Q: The target is a short chain dehydrogenase from Euzebya: MTDAVLAGAHVLVVGGTGKIGGAIAGHAVSAGARVTITSRSAEGAAQAAANYDGDVTGIGFDVTDHETVDALLAAGPFDHAVITAADNSFKGLSDITAEELDAIIAVKLKGIMWTARHLRPRMDEKGSMLFISGMLSRRPAGAAPLAAINAAVETLAPALAQEWSPLRVNVVSPEAMGSTGAGSHAGGPGDVAALVTATLANRWINGTVLDIHGG

The starting design is a 66-residue minibinder: SDEDAPFEAVVAAAEEEAEEDEVNRKIAEQFLEGVELYRERNGPLTEEEAAQRMSQFYMSVLLTDR

Computed backbone of the complex, before any changes:
Amino acid sequence: MTDAVLAGAHVLVVGGTGKIGGAIAGHAVSAGARVTITSRSAEGAAQAAANYDGDVTGIGFDVTDHETVDALLAAGPFDHAVITAADNSFKGLSDITAEELDAIIAVKLKGIMWTARHLRPRMDEKGSMLFISGMLSRRPAGAAPLAAINAAVETLAPALAQEWSPLRVNVVSPEAMGSTGAGSHAGGPGDVAALVTATLANRWINGTVLDIHGG
Amino acid sequence: SDEDAPFEAVVAAAEEEAEEDEVNRKIAEQFLEGVELYRERNGPLTEEEAAQRMSQFYMSVLLTDR
């Protein structure tokens, strides 16, 4: 992998103050990108941005609050956008409250859809959009509502790749961190970030879900 | 007891992450509530169930913005 695969690109990382989002921002900067990261707290985003060795800017944005969209759009245009979203509940369907279910839907399903739609007019058509889902979609573990939402995100990307051609739209779906699986390496945010930056840079990756795990 | 070893491991790992910051603490509290509810309905966790639940927990820790 060359050090400059994203040279000259403007990369947005929604949720870039999270551990996965932060690792993605760091890898993108190291690959030559100018990076914008977001947090629900504008101050928190600015503080996190200052910690990078490179061209990183932090802004406030909340996927559930349409009034925060103006700052996001003003930061554009973007060549690539990575959209992360929190997993807000792990309860099974029998135990999840209406409020908890509404929160997962608002953040991870509707939040990703609306954010992608808001960003589309600010995206270079030669660029890409990428969502982070999770292997929970196909490896159930007593958290059916979250599993269903991850599966929905994984379907959204190939659908948008068709609707918004030639903009590429992909998903990276990680297994849980710390597991070695069949290998000897315990996966971490850096492993996810490396796949994400490679996916943004590779123009022959489109409309797919890329699983990442140790086997 | 030996039947509860997988559950006890889940609790210990979540509590360790909870010490890092307030975001992790809130995630751990919600996570452990869900695990306890599951255990009450279905009996002691198997090792496979515990590993899968920890996978979900670590993903949430890694995805939640600071």

Where do they meet?

A: The binder's second helix lies along the target's Phe90, Lys91 and Asp95. Its third helix runs past the target's Ala141 and Ala176 toward Ile20, and its tail reaches Thr17 and Arg40. Every structure and effect described here comes from a computer prediction of the complex, not from measurement.

Q: Does A13F improve the binder's affinity for the target?

A: Yes, predicted affinity improves, making this mutant the best design so far. Neither Ala13 nor Phe13, in the first helix, holds a steady target contact, so the effect may be indirect. The binder's Tyr58 gains packing on the target's Met177, while Val61 loses it on the target's Lys19.

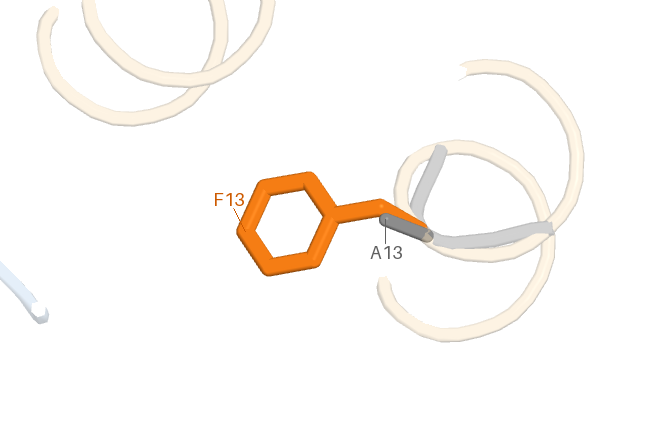
A13F, with no target residue near enough to draw; close-ups show old side chains in gray, new ones in orange and target residues in blue. In every panel, a dashed line is a polar contact in that particular model; some don't hold up in repeat predictions, and the text doesn't count them.

Q: Does Q30L/T64N strengthen binding?

A: No, predicted binding gets far weaker, with no reliable placement of the binder. Leucine cannot make the hydrogen bond from Gln30, in the second helix, to the target's Asn88 backbone, while Thr64 in the tail only grazes the target. Either mutation could be responsible.

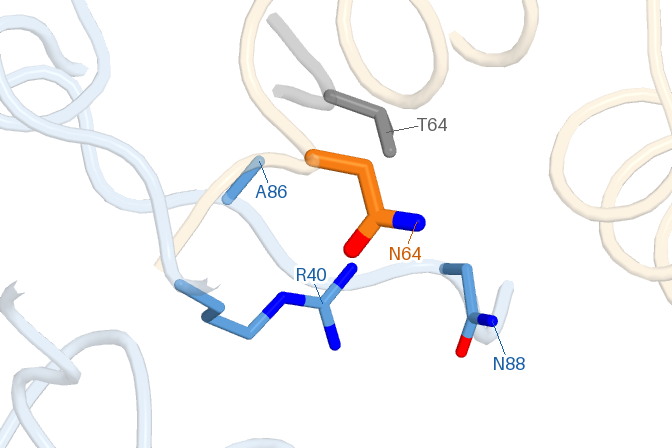
T64N beside the target's Arg40, Ala86 and Asn88.

Q: Should L62F/D65P bind worse than the best design so far?

A: Yes, it is predicted to bind worse. Phe62, in the third helix, keeps leucine's contacts with the target's Lys19, Ile20, Met177 and Pro189. Pro65 packs on the target's Gly15 but gives up aspartate's salt bridge and hydrogen bond to Arg40, a plausible cost.

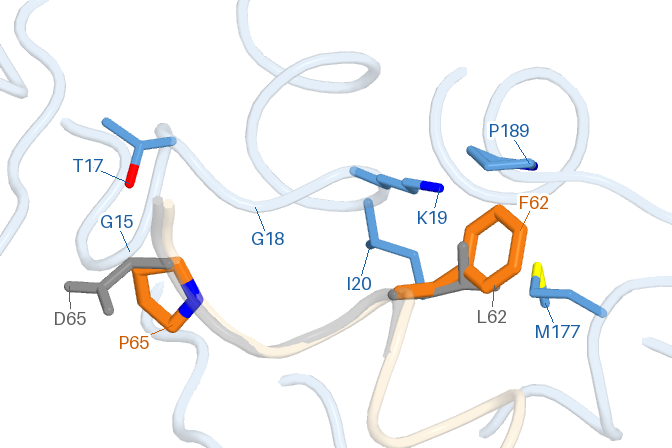
L62F/D65P with the target's Gly15, Lys19, Ile20, Met177 and Pro189.

Q: Is R66D something I'd regret ordering?

A: Not really; predicted binding is about unchanged, and the mutation is not kept. At the binder's last position, aspartate removes a like charge near the target's Lys19 and hydrogen-bonds to Ser39, but loses arginine's packing on Thr17. These changes may cancel.

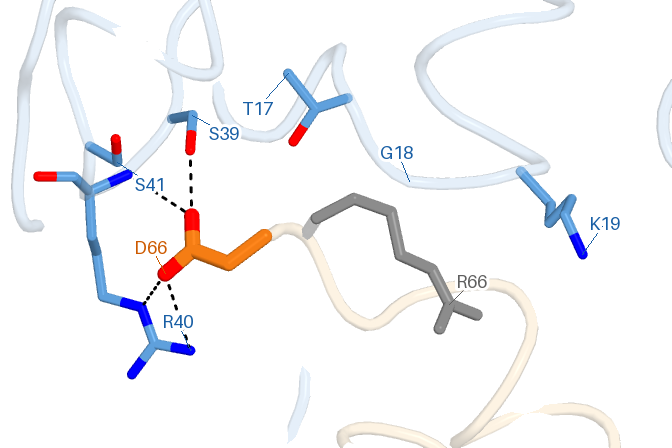
R66D near the target's Thr17, Lys19 and Ser39.

Q: Does L63A/R66Y make it bind better?

A: No, it is predicted to bind far worse, and the complex becomes uncertain. Leu63 ends the third helix against the target's Ile20, and Arg66 rests on Thr17. Shrinking the leucine probably removes useful hydrophobic contact, though the tyrosine may contribute too.

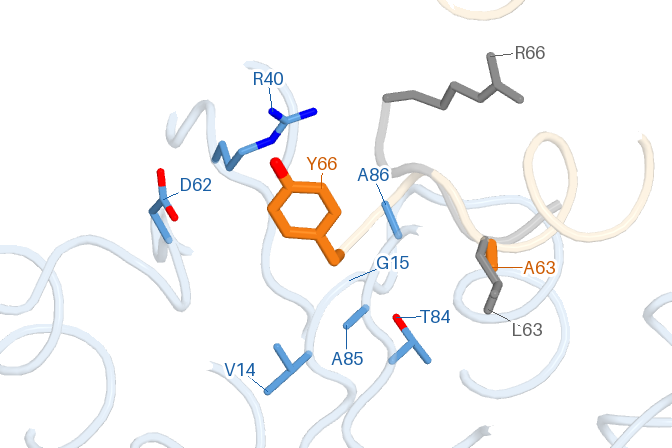
L63A/R66Y laid onto the earlier design's pose, with the target's Gly15, Arg40, Thr84 and Ala86.

Q: Can you tell me whether L37Y/R41S improves affinity?

A: Predicted affinity drops. In the second helix, Tyr37 keeps leucine's contact with the target's Asp95 but loses Lys91. Ser41, short and neutral, cannot replace arginine's salt bridge to Asp95 or its packing on Ser94. Both losses could matter.

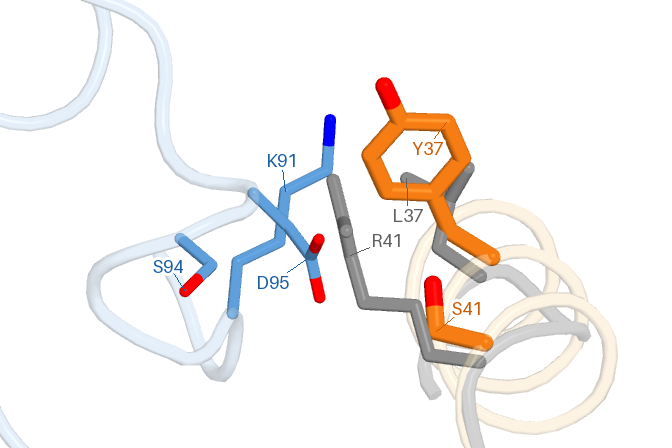
L37Y/R41S facing the target's Lys91, Ser94 and Asp95.

Q: Does R66T strengthen binding?

A: No, modelled binding gets weaker. Thr66 keeps the backbone hydrogen bond to the target's Thr17, but has neither arginine's packing there nor aspartate's bond to Ser39. Removing the positive charge near the target's Lys19 is apparently not enough.

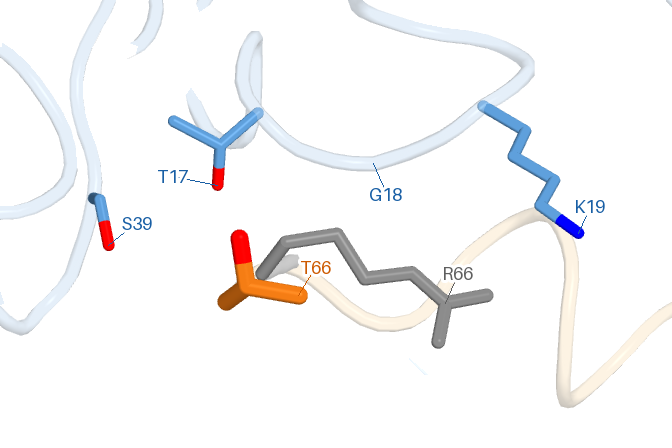
R66T near the target's Thr17, Lys19 and Ser39.

Q: Should E20K/R41Y bind worse than the best design so far?

A: Yes, far worse in the prediction, which finds no dependable arrangement. Two salt bridges lose their binder partners: Glu20, in the first helix, pairs with the target's Lys19, and Arg41 with its Asp95. Lysine at position 20 may also repel Lys19.

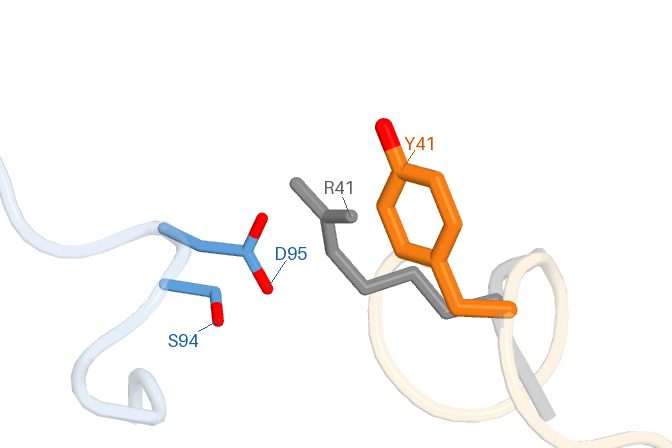
R41Y beside the target's Ser94 and Asp95.

Q: Would I regret ordering M59F/S60A?

A: No, it improves predicted binding and becomes the best design so far. In the third helix, Phe59 keeps methionine's contacts with the target's Ile20 and Pro174 and adds Ser133, Gly134 and Met177. Ala60 loses serine's hydrogen bond to the target's Asp87 backbone but packs on Asn88 and Phe90. The ring plausibly fills its pocket better, though the mutations share the credit.

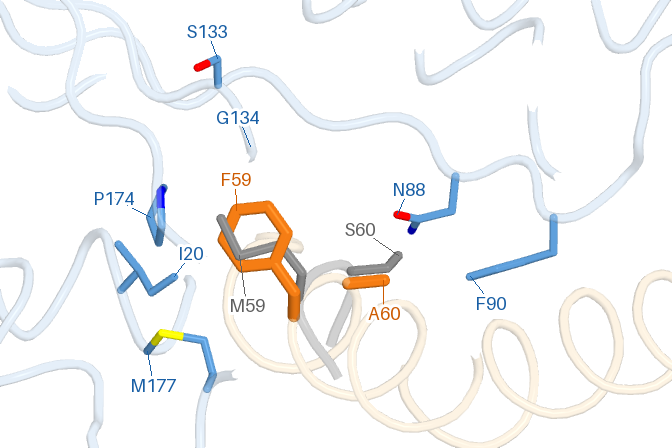
M59F/S60A among the target's Ile20, Phe90, Ser133, Gly134, Pro174 and Met177.

Q: Does R41A/Q52Y make it bind better?

A: No, it is predicted to bind far worse. Gln52, in the third helix, only skims the target, whereas Tyr52 packs on its Arg139, Ala141 and Ala176 and hydrogen-bonds to the Arg139 backbone. But Ala41 loses the salt bridge to the target's Asp95, and the binder's Ile27 and Arg53 lose contacts with Phe90. The losses seem to outweigh the gains.

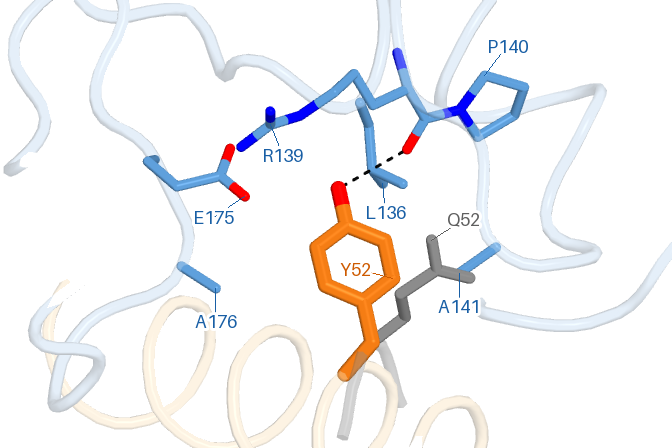
Q52Y with the target's Arg139, Ala141 and Ala176.

Q: Does G34A/L62W improve affinity?

A: Yes, predicted affinity improves, and this is now the best design so far. In the second helix, Ala34 packs on the target's Phe90 and Lys91, which glycine hardly reaches; alanine also favors a helix. Trp62 keeps the backbone hydrogen bonds to the target's Lys19 and Ile20, and trades packing on Lys19 and Met177 for Ala176, Gly187 and Gly188. Either mutation may drive the gain, which comes despite Asp65 losing its salt bridge to the target's Arg40.

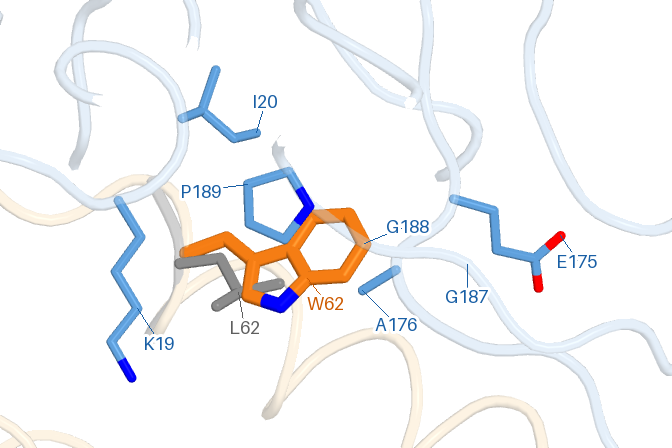
L62W with the target's Lys19, Ile20, Ala176, Gly187, Gly188 and Pro189.

Q: Does F31G/E33Q strengthen binding?

A: No, computed binding gets far weaker, and the binder's position is in doubt. Glycine removes the Phe31 ring from the target's Phe90 and may loosen the second helix. Neutral glutamine cannot keep Glu33's salt bridge to the target's Lys91.

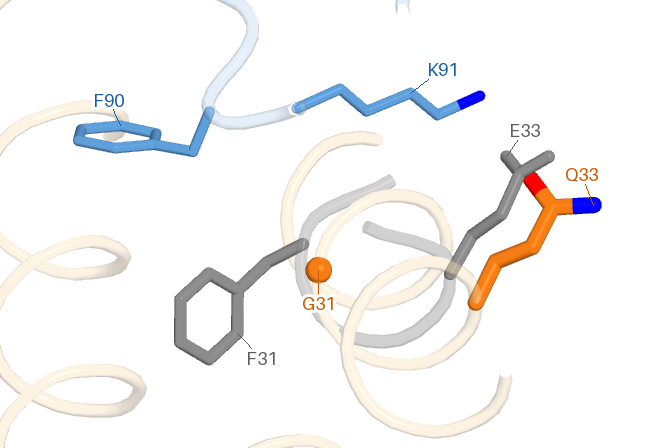
F31G/E33Q opposite the target's Phe90 and Lys91.

Q: Should A34I bind worse than the best design so far?

A: Yes, it is expected to bind far worse, with no convincing fit. Ala34 already sits against the target's Phe90 and Lys91, so there is probably room for a methyl group but not for branched isoleucine.

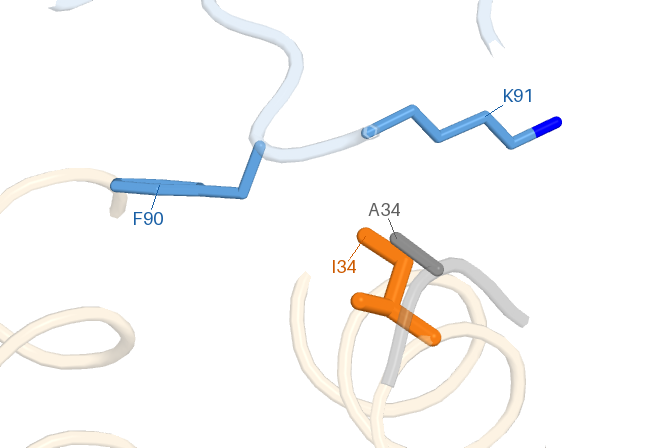
A34I beside the target's Phe90 and Lys91.

Q: Is Q30N/L37F one I'd regret ordering?

A: Probably; predicted binding gets far worse, leaving no trustworthy complex. Gln30 now packs on the target's Phe90, and Leu37 on Lys91 and Asp95. Asparagine may be too short, or the ring too bulky; an aromatic at 37 also appears in the earlier setback with tyrosine.

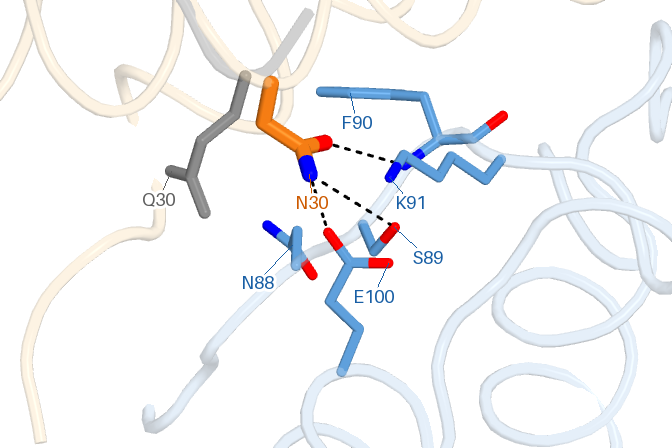
Q30N near the target's Asn88, Phe90 and Lys91.

Q: Does Q30K make it bind better?

A: No, predicted binding stays about the same, so glutamine remains. Lys30 packs on the target's Phe90 as Gln30 does, suggesting that a long, flexible side chain matters more here than the amide.

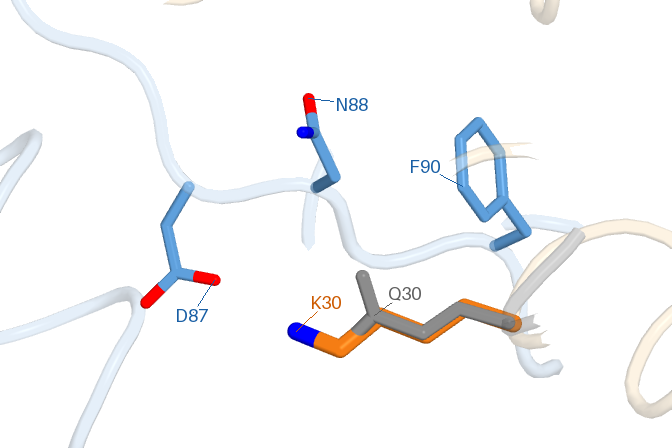
Q30K with the target's Asp87, Asn88 and Phe90.

Q: Does D65P on its own improve affinity?

A: No, predicted affinity is steady, and aspartate stays. Pro65 loses a hydrogen bond to the target's Thr17 and only brushes it. The salt bridge to the target's Arg40 is already absent from this design, so the result does not settle which mutation hurts in L62F/D65P.

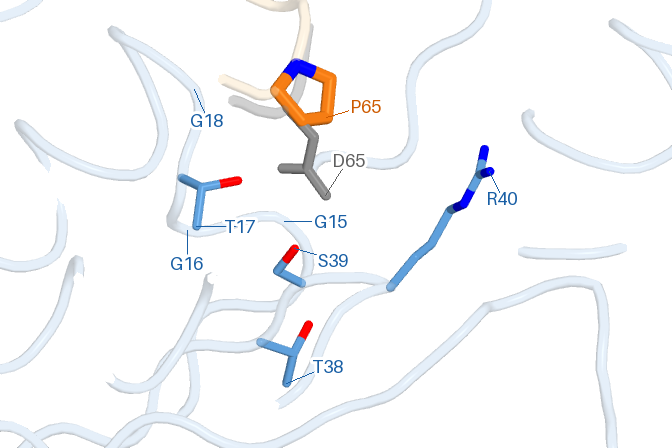
D65P near the target's Thr17, Gly18 and Arg40.

Q: Does F13L/A60G strengthen binding?

A: No, predicted binding gets weaker. Phe13 by now packs on the target's Met177, a contact Leu13 does not hold. Gly60 loses alanine's packing on the target's Phe90 and may destabilize the third helix. Either loss could explain it.

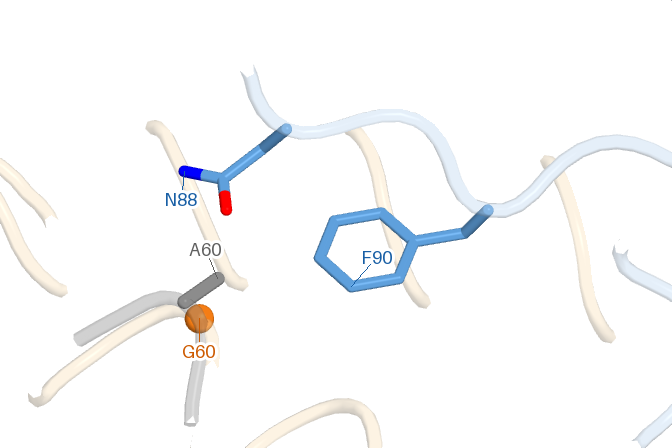
A60G beside the target's Asn88 and Phe90.

Q: Which design is best overall?

A: The one carrying A13F/G34A/M59F/S60A/L62W, predicted to bind far better than the start and with a confidently modelled interface: SDEDAPFEAVVAFAEEEAEEDEVNRKIAEQFLEAVELYRERNGPLTEEEAAQRMSQFYFAVWLTDR

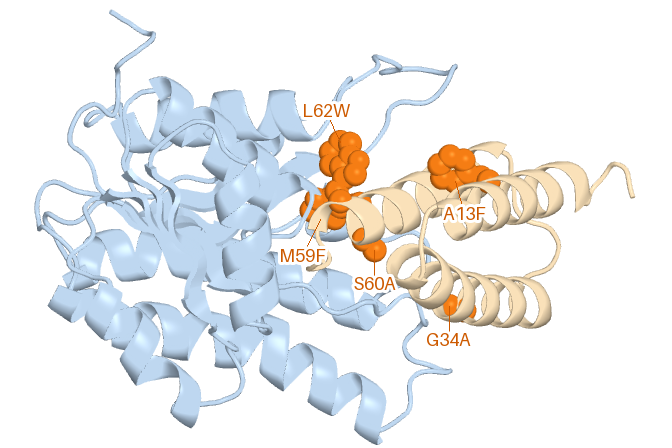
The final complex, with the target in pale blue, the binder in pale orange and side chains that differ from the start as orange spheres.

Q: What does this target want from a binder?

A: The predictions favor close packing around the target's Phe90, from the binder's Ile27, Phe31, a long side chain at 30 and alanines at 34 and 60. They favor large aromatics at 59 and 62 around the target's Ile20, with Leu63 alongside, and phenylalanine at 13 near its Met177. They also favor matched charges: the binder's Glu20, Glu33 and Arg41 opposite the target's Lys19, Lys91 and Asp95. Much of this rests on paired mutations, so individual contributions are uncertain.

The tail is more tolerant, accepting proline at 65 in the best design and aspartate at 66 in an earlier one, though not threonine at 66. The predictions argue most directly against bulk at 34, and more tentatively against aromatics at 37, glycine at 31 or 60, and replacing Arg41, since every mutant without it is predicted to bind worse.